The binder covers a surface of a pterin-binding domain-containing protein from Flavobacteriales, where a strand runs between a hydrophobic patch and a helix. The starting design, a 64-residue minibinder, pairs its first strand with that target strand and lays its first helix over the patch. All structures and binding outcomes described here are computed predictions, and none comes from an experiment.

Target sequence: MLDPGFGFSKTVDQNYELMNNLEHFSKLNQPFLVGFSRKSMIYKVLNSSAKEALNGTTVLNTIGLLKGASVLRVHDVKEAREVITLVEKIKT

Starting design: DREENERKAYRVLMQLIREHPGSKFILPDRRDPKSGEVRFYIVRFDPDGSESVKIDVLDYLAAQ

Modelled complex:
């Protein structure tokens, strides 16, 4: 299972470049995990804080699933459950 | 330790992904604060998006 490693070791722009290329892992037929949970790649773009980053986390979790992520690593479990339920409902 | 428990969780996830094609998973990033134990659990969702099961990682490995 691949873990792309979103986080502080990368600049904000590098994290979004990685985000834009997530479907590449799906094309390799290898499952991958995403973990965005309130990271600085969210709140620095929104000019806010980790405390206020829940909505942005939900947005990126949704996009990650649409690009083929198999696993969401999260702090906000309730919101992640909601994302999976709705995204998978679209597919059925 | 936490790093080893994370590796165990990833091993279980790989097995569950193989056994349940089309399923999606949640791995919580924090231990259960009520128990005080450092235990990971995994939430599995069936392909229709319904939540199917909550899996304790150590219990799953012990049952192999």
């Amino acid at each position: 299972m691949l873990d792309p490693g979103f986080g502080f070791s990368k600049t904000v722009d590098q994290n979004y470049e990685l985000m834009n290329n997530l479907e590449h892992f799906s094309k390799l037929n290898q499952p991958f995990l995403v973990g965005f949970s309130r990271k600085s790649m969210i709140y620095k773009v929104l000019n806010s804080s980790a405390k206020e980053a829940l909505n942005g986390t939900t947005v990126l979790n949704t996009i990650g699933l649409l690009k083929g992520a198999s696993v969401l690593r999260v702090h906000d479990v309730k919101e992640a459950r909601e994302v999976i339920t709705l995204v998978e409902k679209i597919k059925t | 330790d936490r790093e080893e428990n994370e590796r165990k969780a990833y091993r279980v996830l790989m097995q569950l992904i193989r056994e349940h094609p089309g399923s999606k998973f949640i791995l919580p990033d924090r231990r259960d604060p009520k128990s005080g134990e450092v235990r990971f659990y995994i939430v599995r969702f069936d392909p229709d998006g319904s939540e199917s099961v909550k899996i304790d990682v150590l219990d799953y490995l012990a049952a192999q």

Edited residues always belong to the binder. Each mutant is made from, and compared with, the best design so far, and its edits are carried forward only where stated.

The first mutant changes aspartate 29 to glycine, where the first strand forms a salt bridge with target Arg73 and hydrogen bonds with Val74 and His75. The predicted outcome is a loss of binding. Gly29 only grazes target Val74, and its flexibility may loosen the strand.

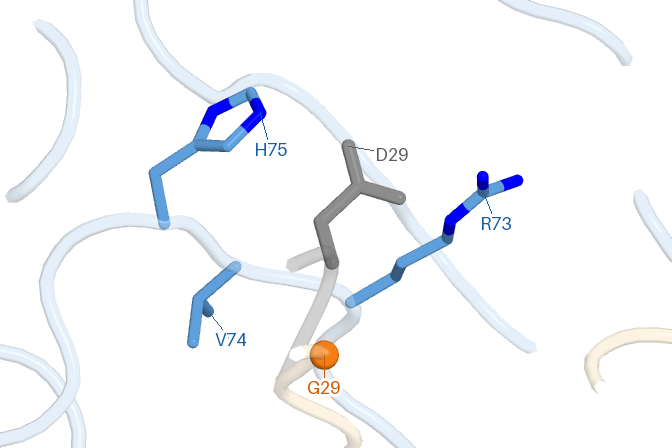
Aspartate 29 to glycine beside target Arg73, Val74 and His75, with the old side chain gray, the new orange and target residues blue. In every panel, a dashed line is a polar contact in that particular model; some don't hold up in repeat predictions, and the text doesn't count them.

The next mutant combines phenylalanine 25 to isoleucine, leucine 27 to methionine, aspartate 29 to glutamate and aspartate 48 to arginine. The first three line target Ser70 to His75, while Asp48, in a loop, skims target Glu88 and Thr92. The modelled interaction suffers. Strand pairing survives, but the hydrogen bond to target His75 disappears; no single edit can be blamed.

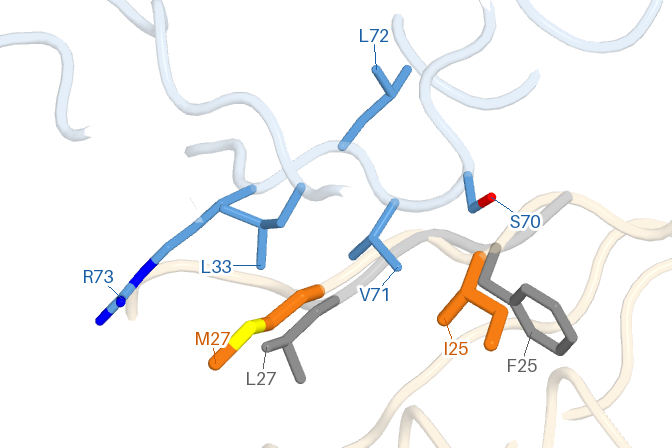
Leucine 27 to methionine and phenylalanine 25 to isoleucine, with target Leu33 and Ser70 to Arg73.

Phenylalanine 25 to threonine alters a residue that rests on target Val71 and pairs with the backbone of Ser70 and Leu72. This mutant is predicted to bind far more weakly. Thr25 keeps the pairing but loses target Val71, suggesting that backbone bonds need hydrophobic support.

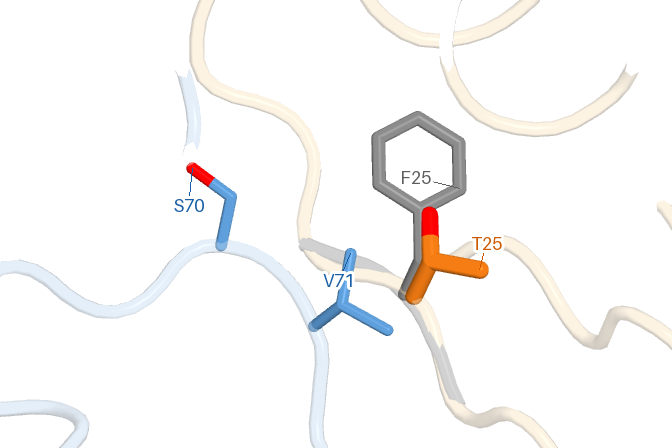
Phenylalanine 25 to threonine, with target Ser70 and Val71.

Glutamate 6 to aspartate, isoleucine 26 to arginine, arginine 30 to methionine and aspartate 48 to histidine come together. Binder Glu6 pairs with target Arg73 and Ile26 nestles against target Ala80, Arg81 and Ile84; the others make little contact. Computed engagement falls sharply. No reliable placement emerges, possibly because Arg26 brings charge into a hydrophobic site beside target Arg81.

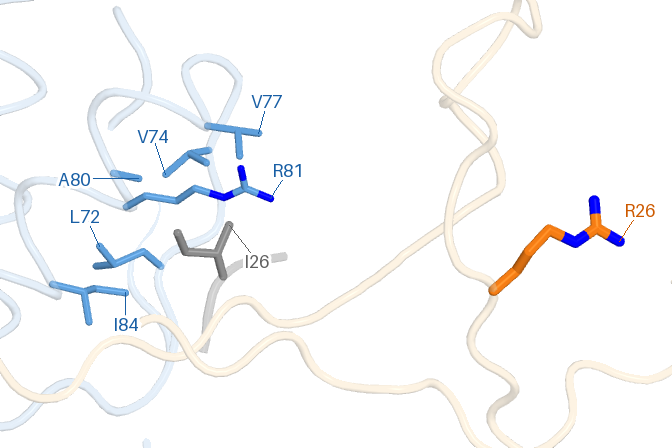
Isoleucine 26 to arginine, laid onto the earlier pose, with target Ala80, Arg81 and Ile84.

Phenylalanine 25 to arginine again replaces the ring on target Val71. The predicted outcome is a large loss of binding. Arg25 retains both that contact and the strand pairing, so the cost may lie in partly burying a charge.

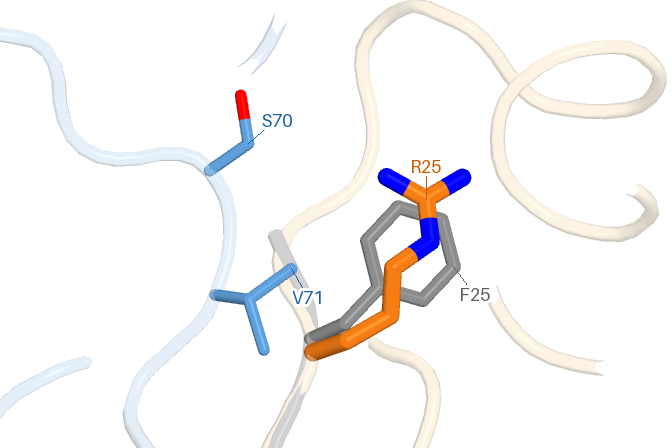
Phenylalanine 25 to arginine, with target Ser70 and Val71.

Glycine 22 to threonine affects a loop residue with no lasting target contact. The modelled interaction benefits, and the edit is kept. Thr22 also stays clear of the target, while binder Ile17 gains target Met1 amid other shifts. The contacts offer no clear explanation, though a stiffer loop is plausible.

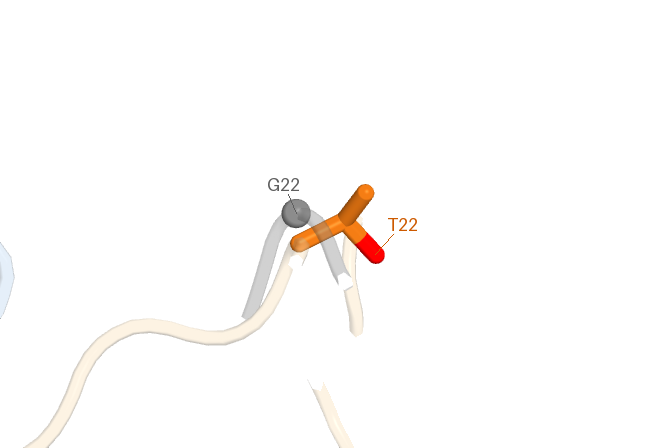
Glycine 22 to threonine, with no target residue near enough to draw.

Another mutant joins tyrosine 10 to asparagine, phenylalanine 25 to asparagine, aspartate 29 to glycine and arginine 31 to phenylalanine. Tyr10, on the first helix, covers target Met1 and Leu33 and hydrogen-bonds to Asp3 and Arg73. Binder Phe25 and Asp29 hold the target strand, and Arg31 lies near target Arg73. Predicted binding is far weaker. Asn10 and Gly29 hardly reach the target, Asn25 loses target Val71 and Phe31 finds no partner, so several anchors probably fail together.

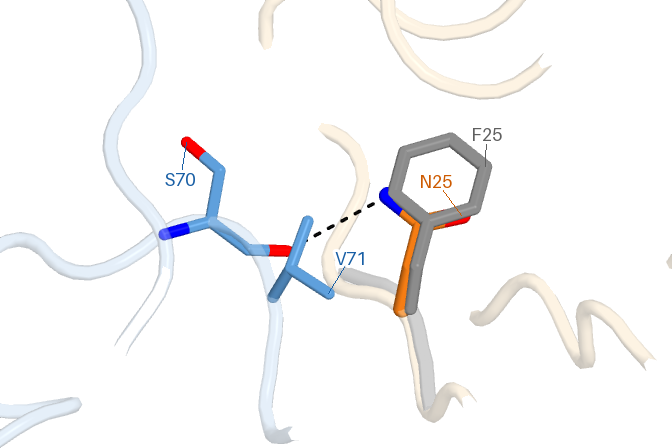
Phenylalanine 25 to asparagine, with target Ser70 and Val71.

Phenylalanine 25 to methionine and leucine 27 to isoleucine change the residues lying on target Val71 and Arg73, respectively. Computed engagement declines. Ile27 preserves its predecessor's contacts, whereas Met25 loses target Val71, hinting that a flexible chain fills this space less well than a ring.

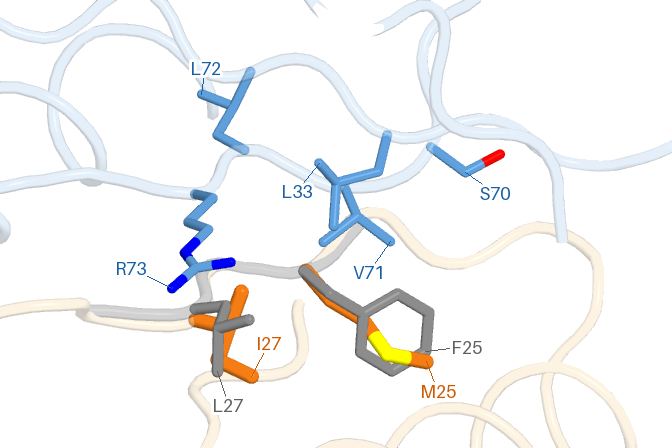
Leucine 27 to isoleucine and phenylalanine 25 to methionine, with target Leu33 and Ser70 to Arg73.

Isoleucine 26 to tryptophan, against target Ala80, Arg81 and Ile84, accompanies aspartate 48 to lysine at the interface rim. The predicted outcome is a large loss of binding. Trp26 adds target Val74 and Lys48 makes no stable contact, while binder Asp29 loses its backbone bond to target Val74. The bulky indole may wedge the strands apart.

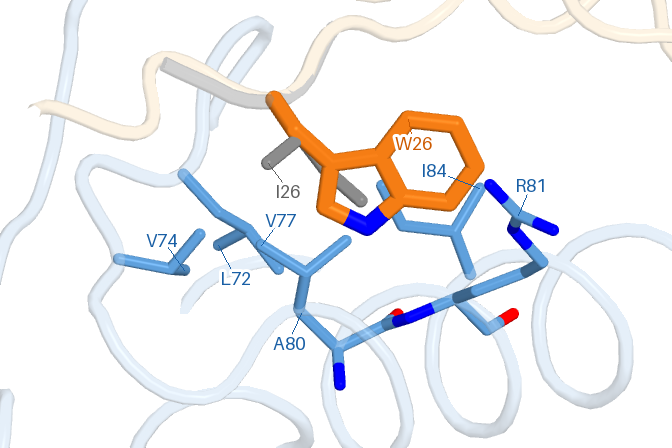
Isoleucine 26 to tryptophan, with target Val74, Ala80, Arg81 and Ile84.

Methionine 14 to aspartate and aspartate 29 to histidine replace a helix residue touching target Met1 and the strand residue holding target Arg73 to His75. The modelled interaction benefits, and both edits are kept. Asp14 hydrogen-bonds to the backbone of target Met1, His29 leans on target His75, and binder Glu51 regains a salt bridge with target Arg81. These polar gains may outweigh the bonds lost with Asp29, although neither edit is isolated.

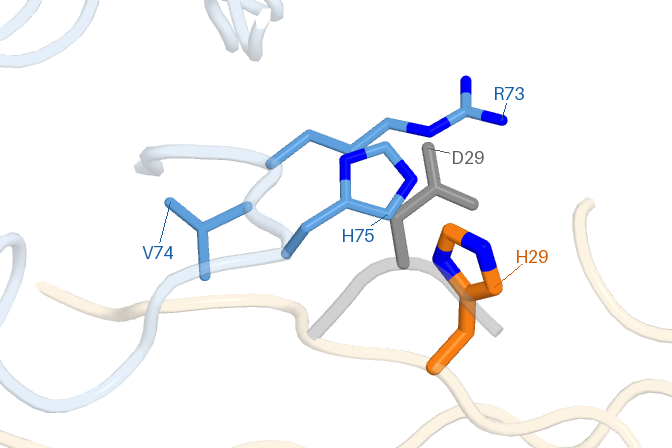
Aspartate 29 to histidine, with target Arg73, Val74 and His75.

Arginine 2 to alanine, glutamate 6 to leucine, leucine 13 to phenylalanine and glutamate 51 to asparagine follow. Arg2 lies near target Arg73, Leu13 covers target Met1 and Val71, and the glutamates pair with target Arg73 and Arg81. The mutant is expected to bind far more weakly. Phe13 keeps the same partners, but both salt bridges vanish, a likely part of the cost.

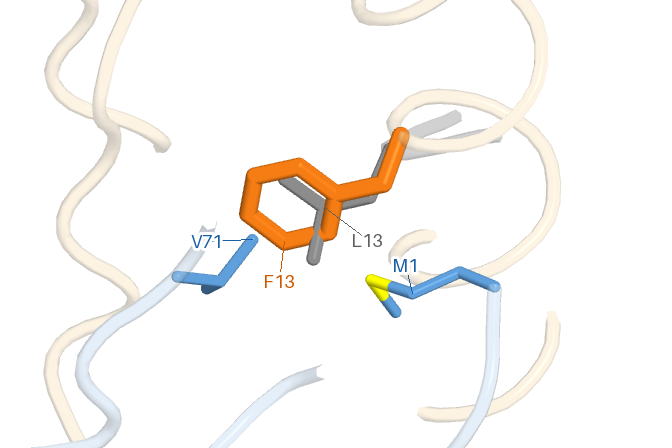
Leucine 13 to phenylalanine, with target Met1 and Val71.

Aspartate 14 to glutamate and glutamate 51 to arginine alter partners of target Met1 and Arg81, respectively. Computed engagement drops. Glu14 retains the hydrogen bond, while Arg51 loses contact, plausibly repelled by target Arg81.

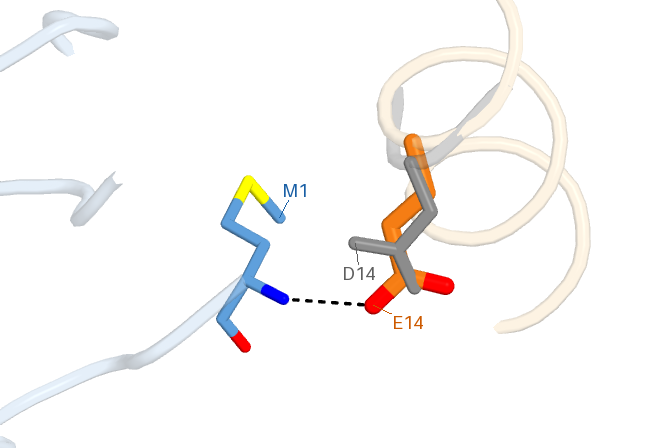
Aspartate 14 to glutamate, with target Met1.

Isoleucine 17 to valine shortens a helix residue spanning target Met1 and Pro31. The predicted outcome is a loss of binding. Val17 reaches only the proline, suggesting that the extra carbon helps cover the patch.

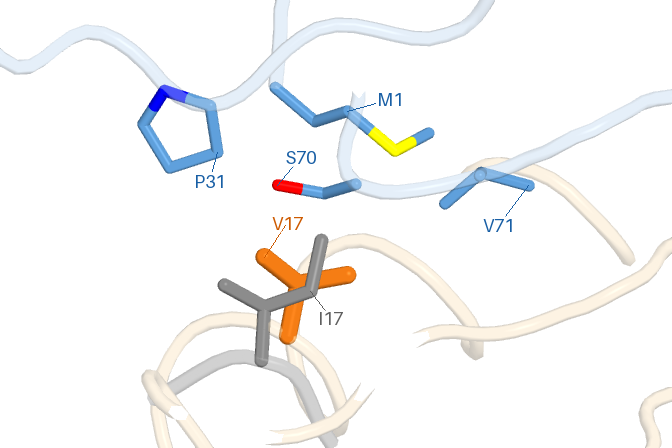
Isoleucine 17 to valine, with target Met1, Pro31, Ser70 and Val71.

Tyrosine 10 to aspartate comes with leucine 27 to methionine, histidine 29 to glutamine and glutamate 51 to glycine. Tyr10 meets target Met1, Asp3, Leu33 and Arg73; the others meet target Arg73, His75 and Arg81, respectively. The modelled interaction suffers greatly. Met27 and Gln29 maintain strand contacts and Asp10 pairs with target Arg73, but this apparently cannot replace the tyrosine's packing and the Glu51 salt bridge.

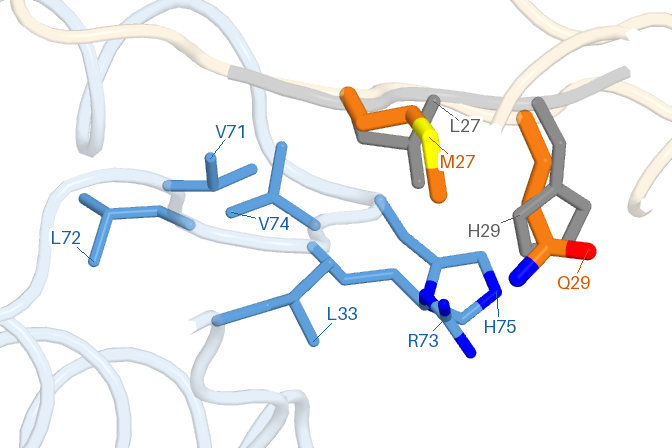
Leucine 27 to methionine and histidine 29 to glutamine, with target Leu33 and Val71 to His75.

Serine 23 to phenylalanine enlarges a loop residue that brushes target Ser70. Predicted binding is weaker than for the best design so far. Phe23 remains just as peripheral, and the contacts do not explain the decline.

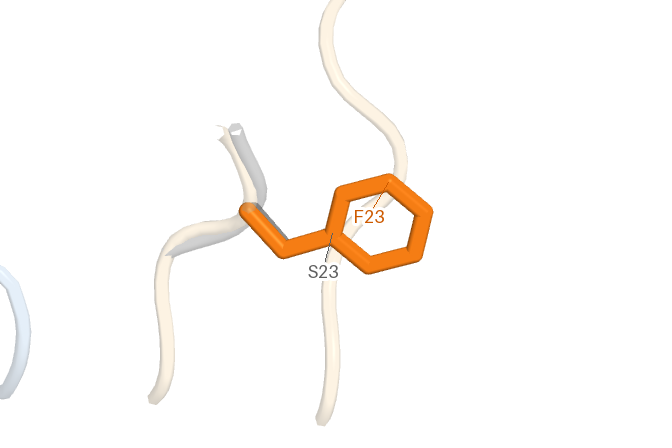
Serine 23 to phenylalanine, with no target residue near enough to draw.

Proline 28 to phenylalanine is combined with aspartate 46 to asparagine in a loop, and valine 53 to alanine and lysine 54 to phenylalanine in the third strand. Only Pro28 contacts the target, at Val74 and Val77. Computed engagement improves, and all four edits are kept. Phe28 covers the same valines, Phe54 grazes target Arg81, and binder Ile26 settles back against target Ala80, Arg81 and Ile84. Fuller hydrophobic coverage may help, but the credit belongs to the set.

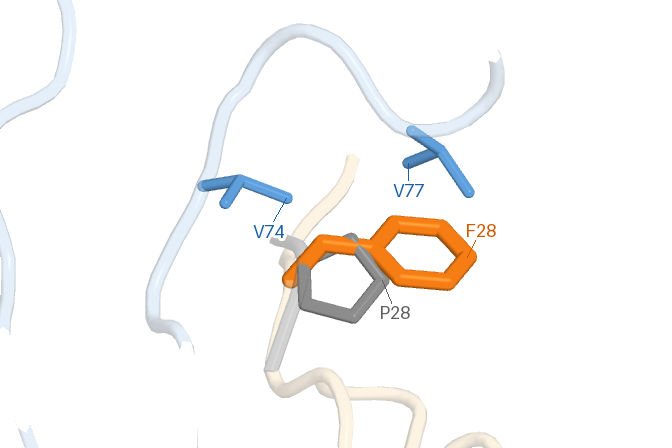
Proline 28 to phenylalanine, with target Val74 and Val77.

A further mutant carries isoleucine 17 to histidine, lysine 24 to glutamate, leucine 27 to arginine and arginine 30 to glutamate. Ile17 covers target Met1 and Pro31, Lys24 meets target Ala69, Ser70, Ile84 and Glu88, Leu27 lies on target Arg73, and Arg30 skims target His75 and Val77. The predicted outcome is a large loss of binding. The binder cannot be placed with confidence, perhaps because polar groups replace hydrophobic ones and Arg27 would face target Arg73.

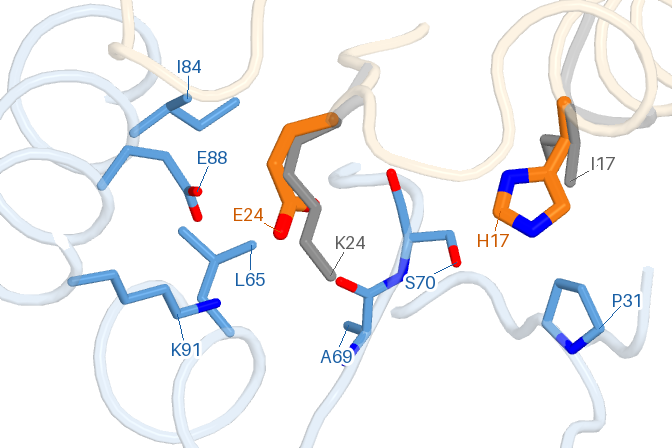
Lysine 24 to glutamate and isoleucine 17 to histidine, laid onto the earlier pose, with target Pro31, Ala69, Ser70, Ile84 and Glu88.

The best design overall carries Asp14, Thr22, Phe28, His29, Asn46, Ala53 and Phe54. It is predicted to bind far better than the starting design, through a confidently modelled interface.

Final design: DREENERKAYRVLDQLIREHPTSKFILFHRRDPKSGEVRFYIVRFNPDGSESAFIDVLDYLAAQ

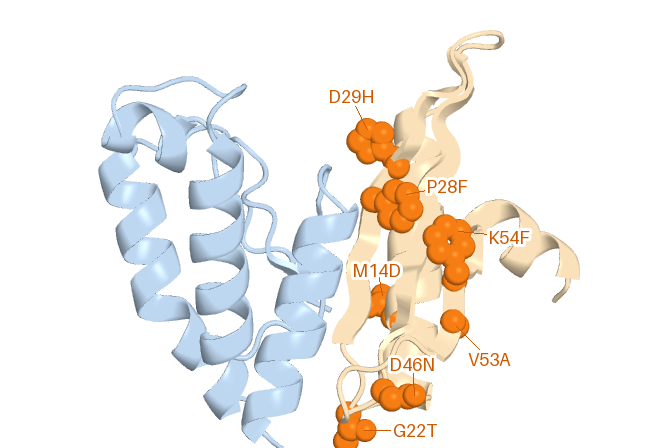
The final complex, with the target pale blue, the binder pale orange and side chains that differ from the start as orange spheres.

The predictions favor a binder whose strand pairs, through positions 25 and 27, with the backbone of target Ser70, Leu72 and Val74. Hydrophobic side chains support that pairing: phenylalanine at 25 over target Val71, isoleucine at 26 against the target helix, leucine at 27 along target Arg73 and, less certainly, phenylalanine at 28. On the binder's helix, Tyr10, Leu13 and Ile17 cover the patch around target Met1. At the margins, binder Glu6 and Glu51 answer target Arg73 and Arg81, binder Asp14 and Lys24 bond to the target backbone, and threonine is preferred to glycine at 22.

Single edits argue against threonine or arginine at 25, glycine at 29, valine at 17 and phenylalanine at 23. Combined edits suggest also avoiding charge or great bulk at 26, small polar residues at 10, and removal of the acidic partners of the target's arginines.